# Side-chain edits in a minibinder against a Rieske domain

The site on this Rieske 2Fe-2S domain-containing protein from Rhodocyclales posed a mixed chemical problem. A binder had to satisfy exposed backbone groups along strands, cover nonpolar side chains, and accommodate both acidic and basic neighbours.

Target sequence: MNTPLDLASLAVGDKPLIAYPFDPATRTVRDGSRLNRVLLIRLDPAGFDERTRARAAEGVLAYSAVCTHQGCDVTEYNPTENVLFCFCHFSKFQPAHGGEVVGGPAPRNLPLLPLRLEGGQLVVADTFTSRPGATL

Starting 68-residue minibinder: SRYRLRPAGKSDLDLFLEAVFRAARIALREGESYPYREIFRARLSPAERERYDRAMEEFLREEARRLR

Predicted complex (target, then binder):
Amino acid sequence: MNTPLDLASLAVGDKPLIAYPFDPATRTVRDGSRLNRVLLIRLDPAGFDERTRARAAEGVLAYSAVCTHQGCDVTEYNPTENVLFCFCHFSKFQPAHGGEVVGGPAPRNLPLLPLRLEGGQLVVADTFTSRPGATL
Amino acid sequence: SRYRLRPAGKSDLDLFLEAVFRAARIALREGESYPYREIFRARLSPAERERYDRAMEEFLREEARRLR
């Protein structure tokens, strides 16, 4: 079933979910470019810094799923280190701190896709905080 | 923005395999071996490993043909 995701779609502690932006007015999914691929994760917002919390929806965070180093897939979360990472070179990003790079060769933070709630629904609140994709 | 988010519509295994093979392709481009095969395989169930092994065999055959 390809219904849009809501808060009920993720619990705190679930492994990350891969998604794409969906325009309900035109009923189109923006999956024609990998650069639109989004990773969703739900964490305890008590651990978020202020700017990250302002862009989350009840602990749900959305990040670009494309590593800023060479464009690998960011699909993994390590709960011991509290980092997102990808398999290419193990760049590590802290989701509670705006996708800050904390390990590996990535040259900049993982772009965050701001979310908000609108009538209990997850809505994209703004564009990515920086350009998704590899740094060239 | 009025955009919502919709699941990618792929299984967890499909997404994992995509990520693994993209990493393998980049390693080959960099002149490196694919260093994480055993680590990734160990995370899979026996049935998933069988699928992974078949996909990896085909990937390596295709890459060998391209590089010849």

All structures and effects on binding described here came from computational prediction, not laboratory measurement. A script chose the edits and applied them to the parent sequence, meaning the best design up to that point. Target residues are labelled as such, and all others belong to the binder.

## 1. Glu30Arg

Glu30Arg probably made no difference to predicted binding and was not kept. Glu30, in the first helix, had hydrogen-bonded to target Gln70 and His89, whereas arginine only rested against that glutamine. New hydrogen bonds elsewhere, including one from Glu32 to target His89, may have compensated.

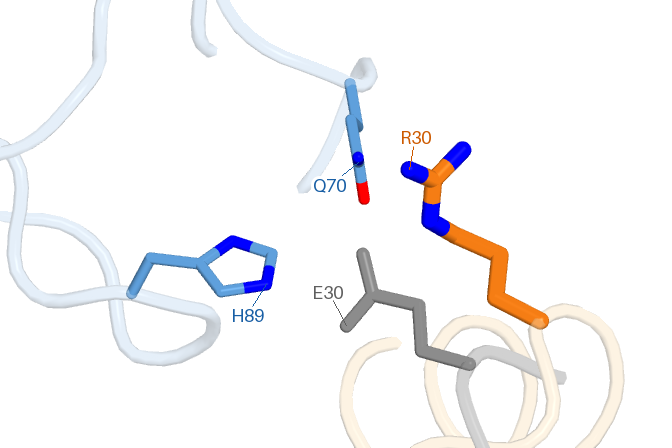
Glu30Arg, with the old side chain gray, the new one orange, and target Gln70 and His89 blue. Here and below, any dashes link polar atoms that lie close in one sampled model; the discussion ignores those that don't recur across predictions.

## 2. Arg6Pro + Ala8Met + Leu15Met

As long as Arg6Pro + Ala8Met + Leu15Met was included, the binder was predicted to fall far short of the parent sequence. It could not be placed reliably. Arg6 and Ala8 had formed backbone hydrogen bonds with target Tyr20 and Ile18, respectively, and Leu15 had touched that isoleucine. Proline lacks an amide hydrogen and may have broken the strand pairing, although its effect was not isolated.

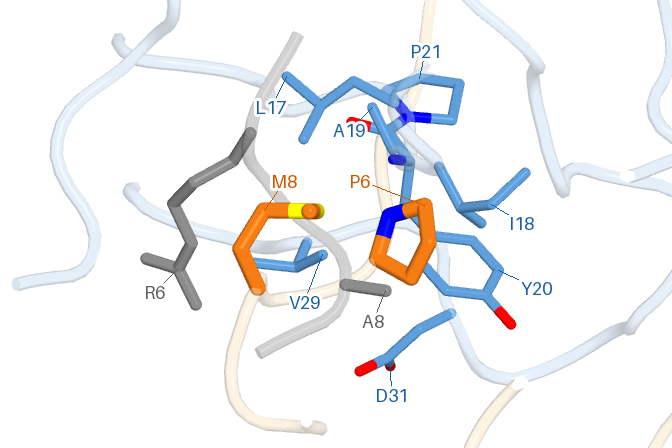
Arg6Pro and Ala8Met laid onto the earlier pose, near target Ile18 and Tyr20.

## 3. Arg6Leu

With Arg6Leu installed, the binder proved about equivalent in prediction, and the parent sequence stayed. Leucine preserved the backbone bond to target Tyr20 and the packing against target Asn2, Phe22 and Val29, while also reaching target Thr3 and Pro4. This strand position apparently did not need a positive charge.

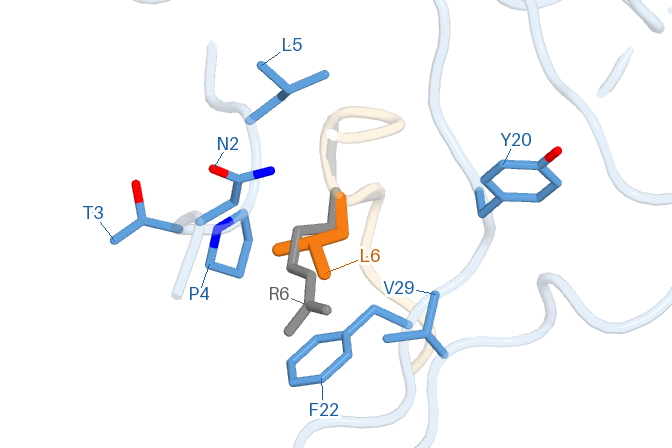
Arg6Leu among target Asn2, Thr3, Pro4, Tyr20, Phe22 and Val29.

## 4. Ala19Tyr

The Ala19Tyr form was predicted to grip the target far less tightly. Ala19, in the first helix, had sat against target Asp73 and Phe87, and tyrosine left no dependable binding arrangement. A phenol ring was probably too large for a space that suited a methyl group.

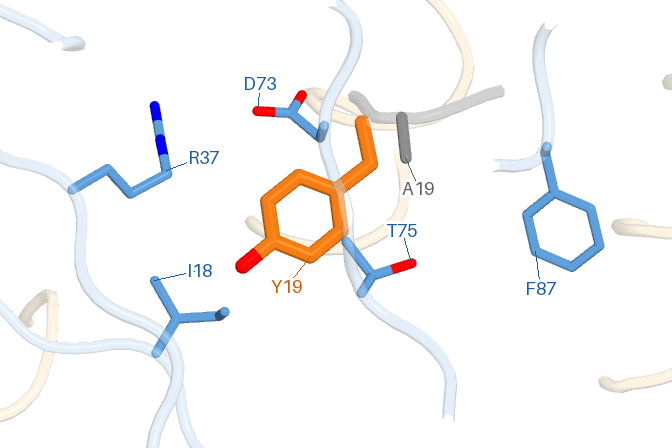
Ala19Tyr with target Asp73, Thr75 and Phe87.

## 5. Ala8Arg + Tyr36Phe

Ala8Arg + Tyr36Phe greatly impaired predicted binding. Arg8 kept the backbone bond to target Ile18 but lost its packing there and brought positive charge near target Arg37. In the second helix, Phe36 did not maintain tyrosine's contact with target Phe90. Repulsion, lost packing or both could have been responsible.

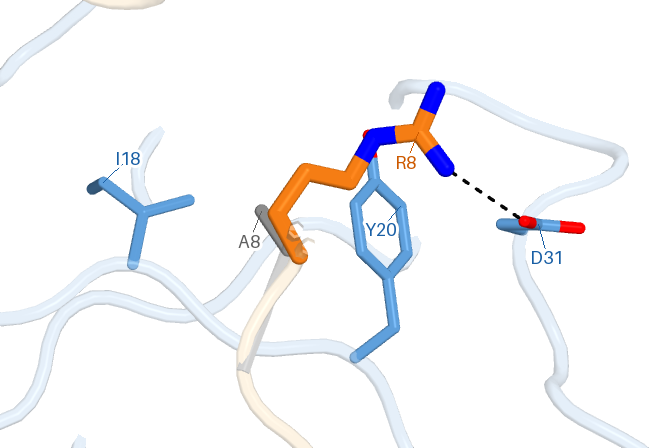
Ala8Arg beside target Ile18, Tyr20 and Asp31.

## 6. Leu5Pro + Ala19Leu

Carrying Leu5Pro + Ala19Leu, the binder was expected to underperform the parent sequence severely. Leu5 had paired its backbone with target Leu5 and nestled against target Val38, Leu40 and Val124. No trustworthy complex emerged, perhaps because proline disrupted the strand or because Leu19 crowded target Asp73 and Phe87.

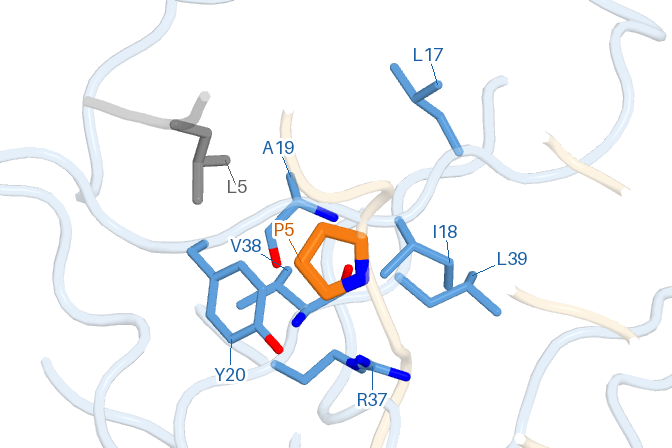
Leu5Pro superimposed on the earlier pose, near target Ile18, Tyr20 and Val38.

## 7. Phe16Met + Ala19Leu + Arg43Ile

With Phe16Met + Ala19Leu + Arg43Ile installed, the design was a far inferior binder in prediction. Its placement became uncertain. The edits removed an aromatic ring from beside target Phe87 and the charge that had paired with target Glu76. Bulk at position 19 was again a plausible cause, but could not be separated from these losses.

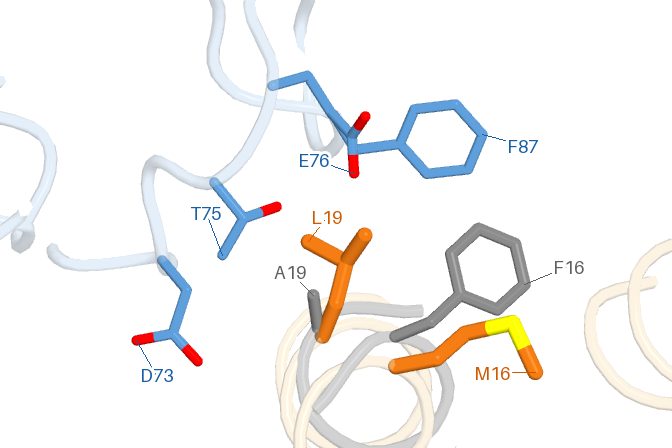
Ala19Leu and Phe16Met with target Asp73, Thr75, Glu76 and Phe87.

## 8. Leu5Pro + Arg6Leu

The Leu5Pro + Arg6Leu form had a much weaker predicted grip, with no reliable bound geometry. Since Arg6Leu alone had been tolerated, proline was the likely cause. It would remove both the backbone hydrogen-bond donor at position 5 and the branched side chain that had reached target Val38 and Leu40.

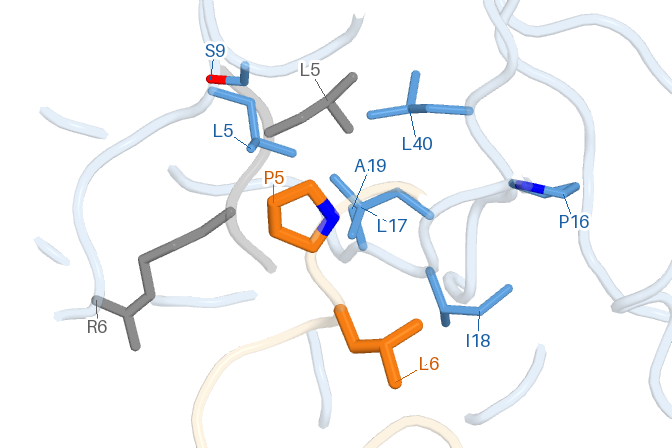
Leu5Pro and Arg6Leu laid onto the earlier pose, near target Leu5, Ile18 and Leu40.

## 9. Tyr3Val + Leu5Tyr

Tyr3Val + Leu5Tyr sharply impaired computed binding and left the binder's position unresolved. Tyr3 had lain against target Pro21, Phe22 and Val124 and hydrogen-bonded to target Arg30. Valine probably could not span that surface, while tyrosine at position 5 may have overfilled leucine's nonpolar niche.

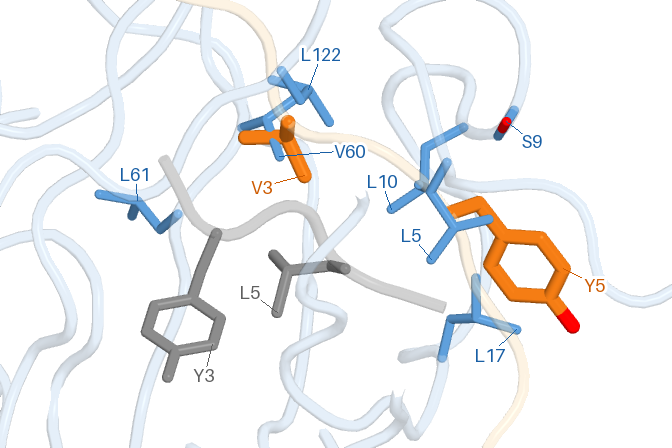
Leu5Tyr and Tyr3Val superimposed on the earlier pose, near target Leu5, Leu17 and Leu122.

## 10. Arg6Val + Ile26Val + Phe40Gly

As long as Arg6Val + Ile26Val + Phe40Gly was included, the binder was predicted to outbind the parent sequence, and all three edits were carried forward. Val6, whose branching suits a strand, retained the backbone bond to target Tyr20, and Val26 still touched target Cys88. Gly40 largely gave up target Phe87, which Ile39 now contacted. No single edit could be credited.

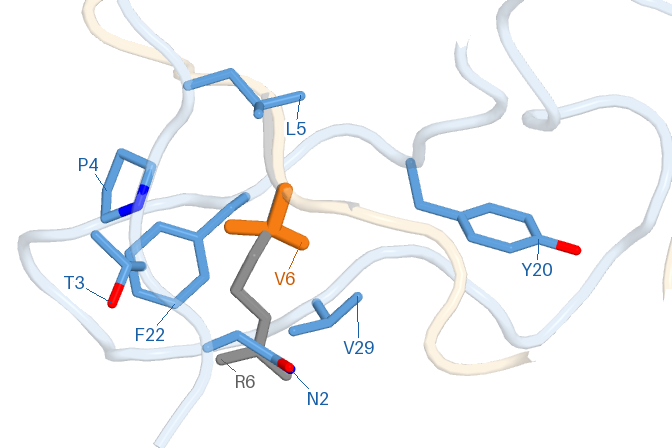
Arg6Val among target Asn2, Pro4, Tyr20, Phe22 and Val29.

## 11. Arg2Val + Leu5Arg

With Arg2Val + Leu5Arg installed, the modelled binder proved far inferior and found no convincing placement. Arg2 had only grazed target Pro24 and Glu118. The likelier cause was therefore position 5, where burying a charge among target Val38, Leu40 and Val124 would be costly.

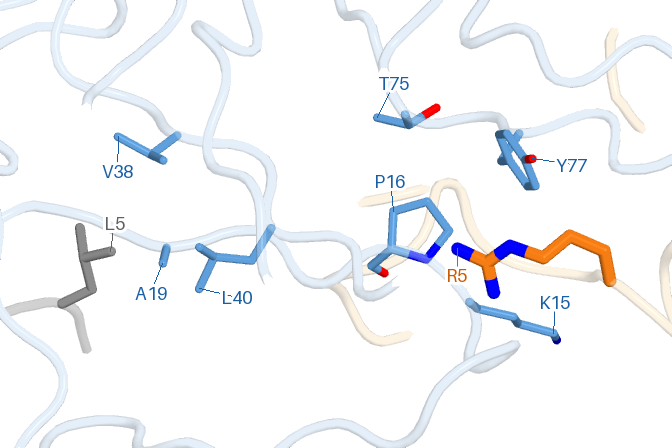
Leu5Arg laid onto the earlier pose, near target Lys15, Val38 and Leu40.

## 12. Gly9Asn + Lys10Arg

The Gly9Asn + Lys10Arg form was predicted to grip more tightly and became the parent sequence. Loop position 9 made no lasting target contact before or after, and position 10 remained a positive charge near target Arg37. The contacts did not explain the gain.

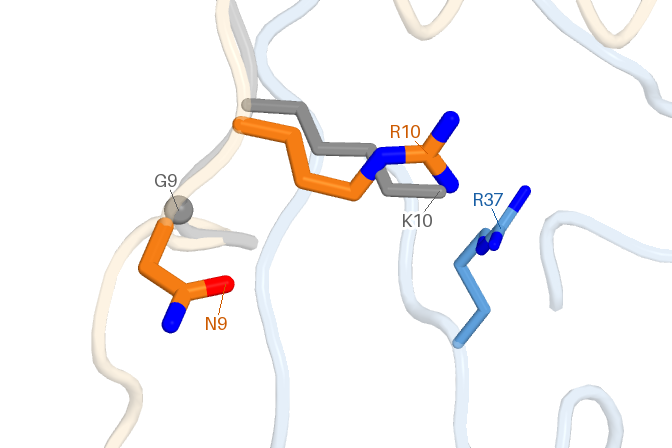
Lys10Arg and Gly9Asn with target Arg37.

## 13. Arg43Asn

Arg43Asn probably impaired binding, according to the prediction. Arg43 had formed a salt bridge from the second helix to target Glu76, despite lying near target Lys15. The shorter, neutral asparagine made no persistent contact, suggesting that the bridge had outweighed any repulsion.

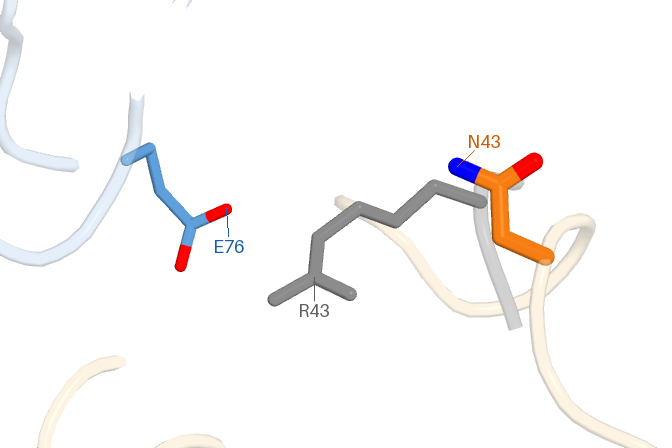
Arg43Asn with target Glu76.

## 14. Ala8Met + Phe16Tyr + Glu18Arg

Carrying Ala8Met + Phe16Tyr + Glu18Arg, the binder was expected to trail the parent sequence by a wide margin. Met8 still touched target Ile18 and Tyr20, and Tyr16 still touched target Glu76 and Phe87. Arg18, however, lost glutamate's salt bridge to target Arg37 and merely brushed target Asp73. This charge reversal was the most visible explanation, though it was never tested alone.

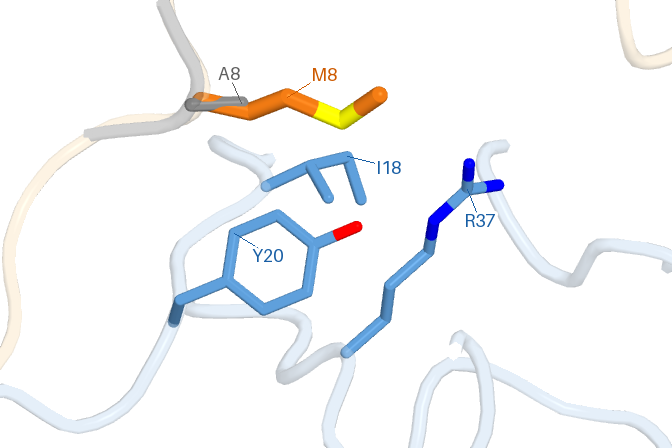
Ala8Met beside target Ile18, Tyr20 and Arg37.

## 15. Glu30Phe

With Glu30Phe installed, the design was a much poorer binder in prediction. Phenylalanine lost the hydrogen bond and packing with target His89 and leaned on target Gln70. Arginine had made a similar exchange harmlessly in an earlier parent sequence, so the lost bond alone was an insufficient explanation. A nonpolar ring may have suited this polar patch less well than either flexible, charged side chain.

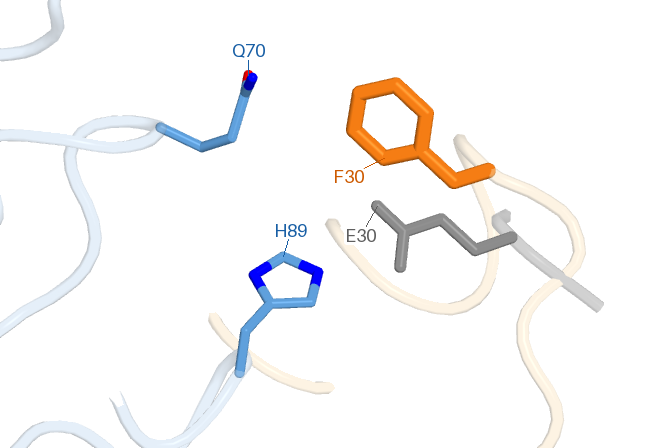
Glu30Phe with target Gln70 and His89.

## 16. Tyr34Phe

The Tyr34Phe form had a tighter predicted grip, and the edit was retained. Tyr34, in the loop between the first and second helices, had scarcely reached target Phe87, whereas phenylalanine settled against it. Removing the hydroxyl plausibly made the ring easier to bury.

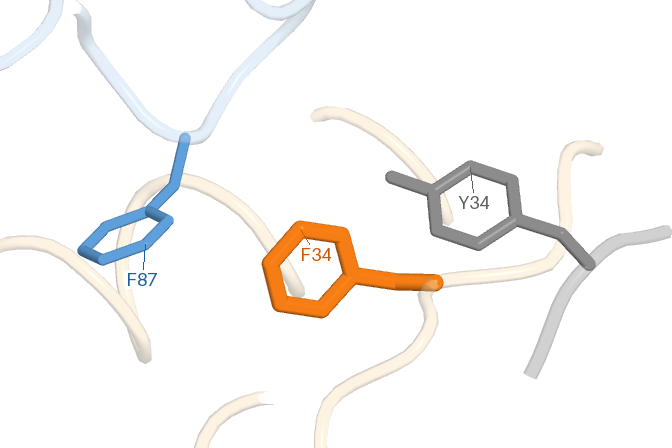
Tyr34Phe beside target Phe87, with the old binder laid onto the new pose.

## 17. Val6Ser

Val6Ser strongly impaired predicted binding. Serine kept the backbone bond to target Tyr20 and contact with target Phe22 and Val29, but no longer reached target Asn2. Arginine, leucine and valine all offered more hydrocarbon surface, so serine probably covered this patch too poorly.

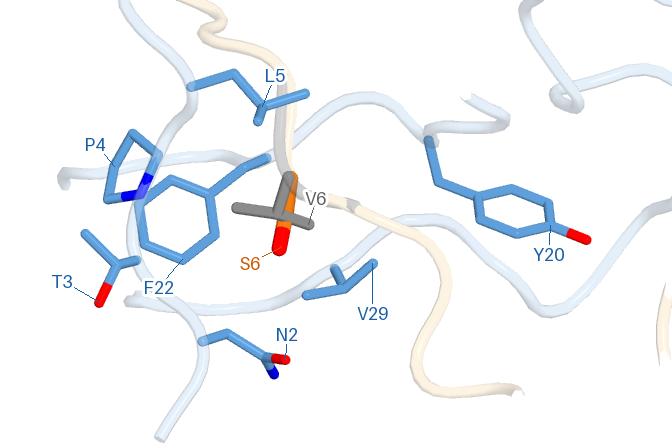
Val6Ser among target Asn2, Tyr20, Phe22 and Val29.

## 18. Ala8Trp + Glu30Thr

As long as Ala8Trp + Glu30Thr was included, the binder was predicted to underperform the parent sequence. Trp8 kept alanine's contacts with target Ile18 and Tyr20 and added target Arg37, while the shorter Thr30 lost hold of target His89. Either the added bulk or the lost contact could have contributed.

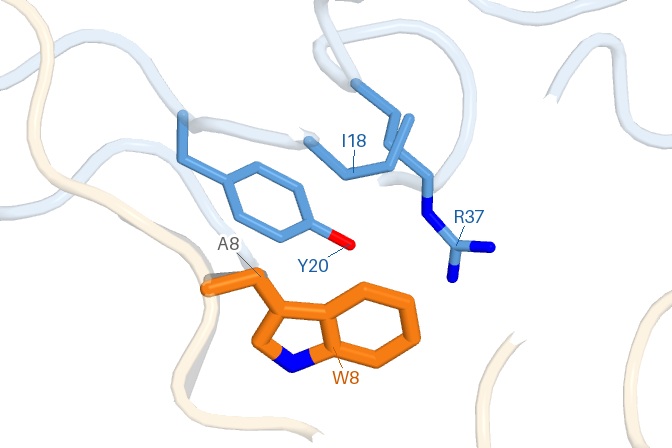
Ala8Trp beside target Ile18, Tyr20 and Arg37.

## Final design and preferences of the target

The best design was variant 16, which carried Arg6Val + Gly9Asn + Lys10Arg + Ile26Val + Tyr34Phe + Phe40Gly and was predicted to bind far better than the starting design.

Final sequence: SRYRLVPANRSDLDLFLEAVFRAARVALREGESFPYREIGRARLSPAERERYDRAMEEFLREEARRLR

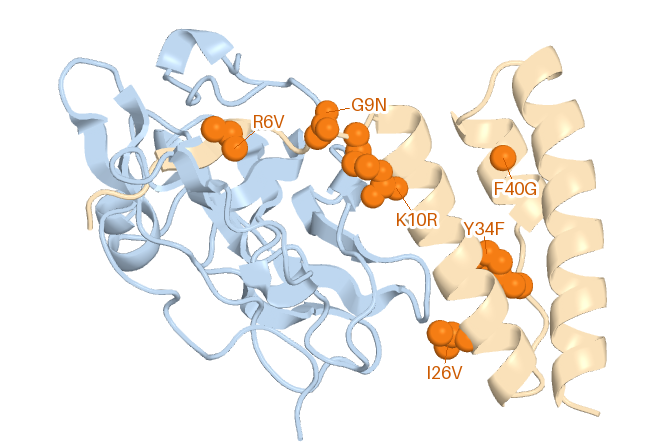
The final complex, with the target pale blue, the binder pale orange, and side chains that differ from the start as orange spheres.

The predictions favored an N-terminal segment whose backbone paired with target Val124, Phe22, Leu5, Tyr20 and Ile18. Its preferred side chains were Tyr3, an aliphatic Leu5, a residue with enough hydrocarbon at position 6, and a small Ala8, although positions 3, 5 and 8 were only edited alongside others.

Across the helices, they favored a small residue at position 19 and nonpolar cover for target Phe87 and Cys88, supplied by Phe16, Val20, Ala23, Val26, Phe34 and Ile39. Around this patch, the favored design matched Glu18 to target Arg37 and Arg43 to target Glu76, and kept a long, polar side chain at position 30.

The single edits argued against aromatic bulk at position 19, serine at 6, phenylalanine at 30 and loss of the salt bridge at 43. The combined edits also suggested avoiding proline in the strand, charge or a large ring at position 5, and positive charge at 8 or 18, close to target Arg37.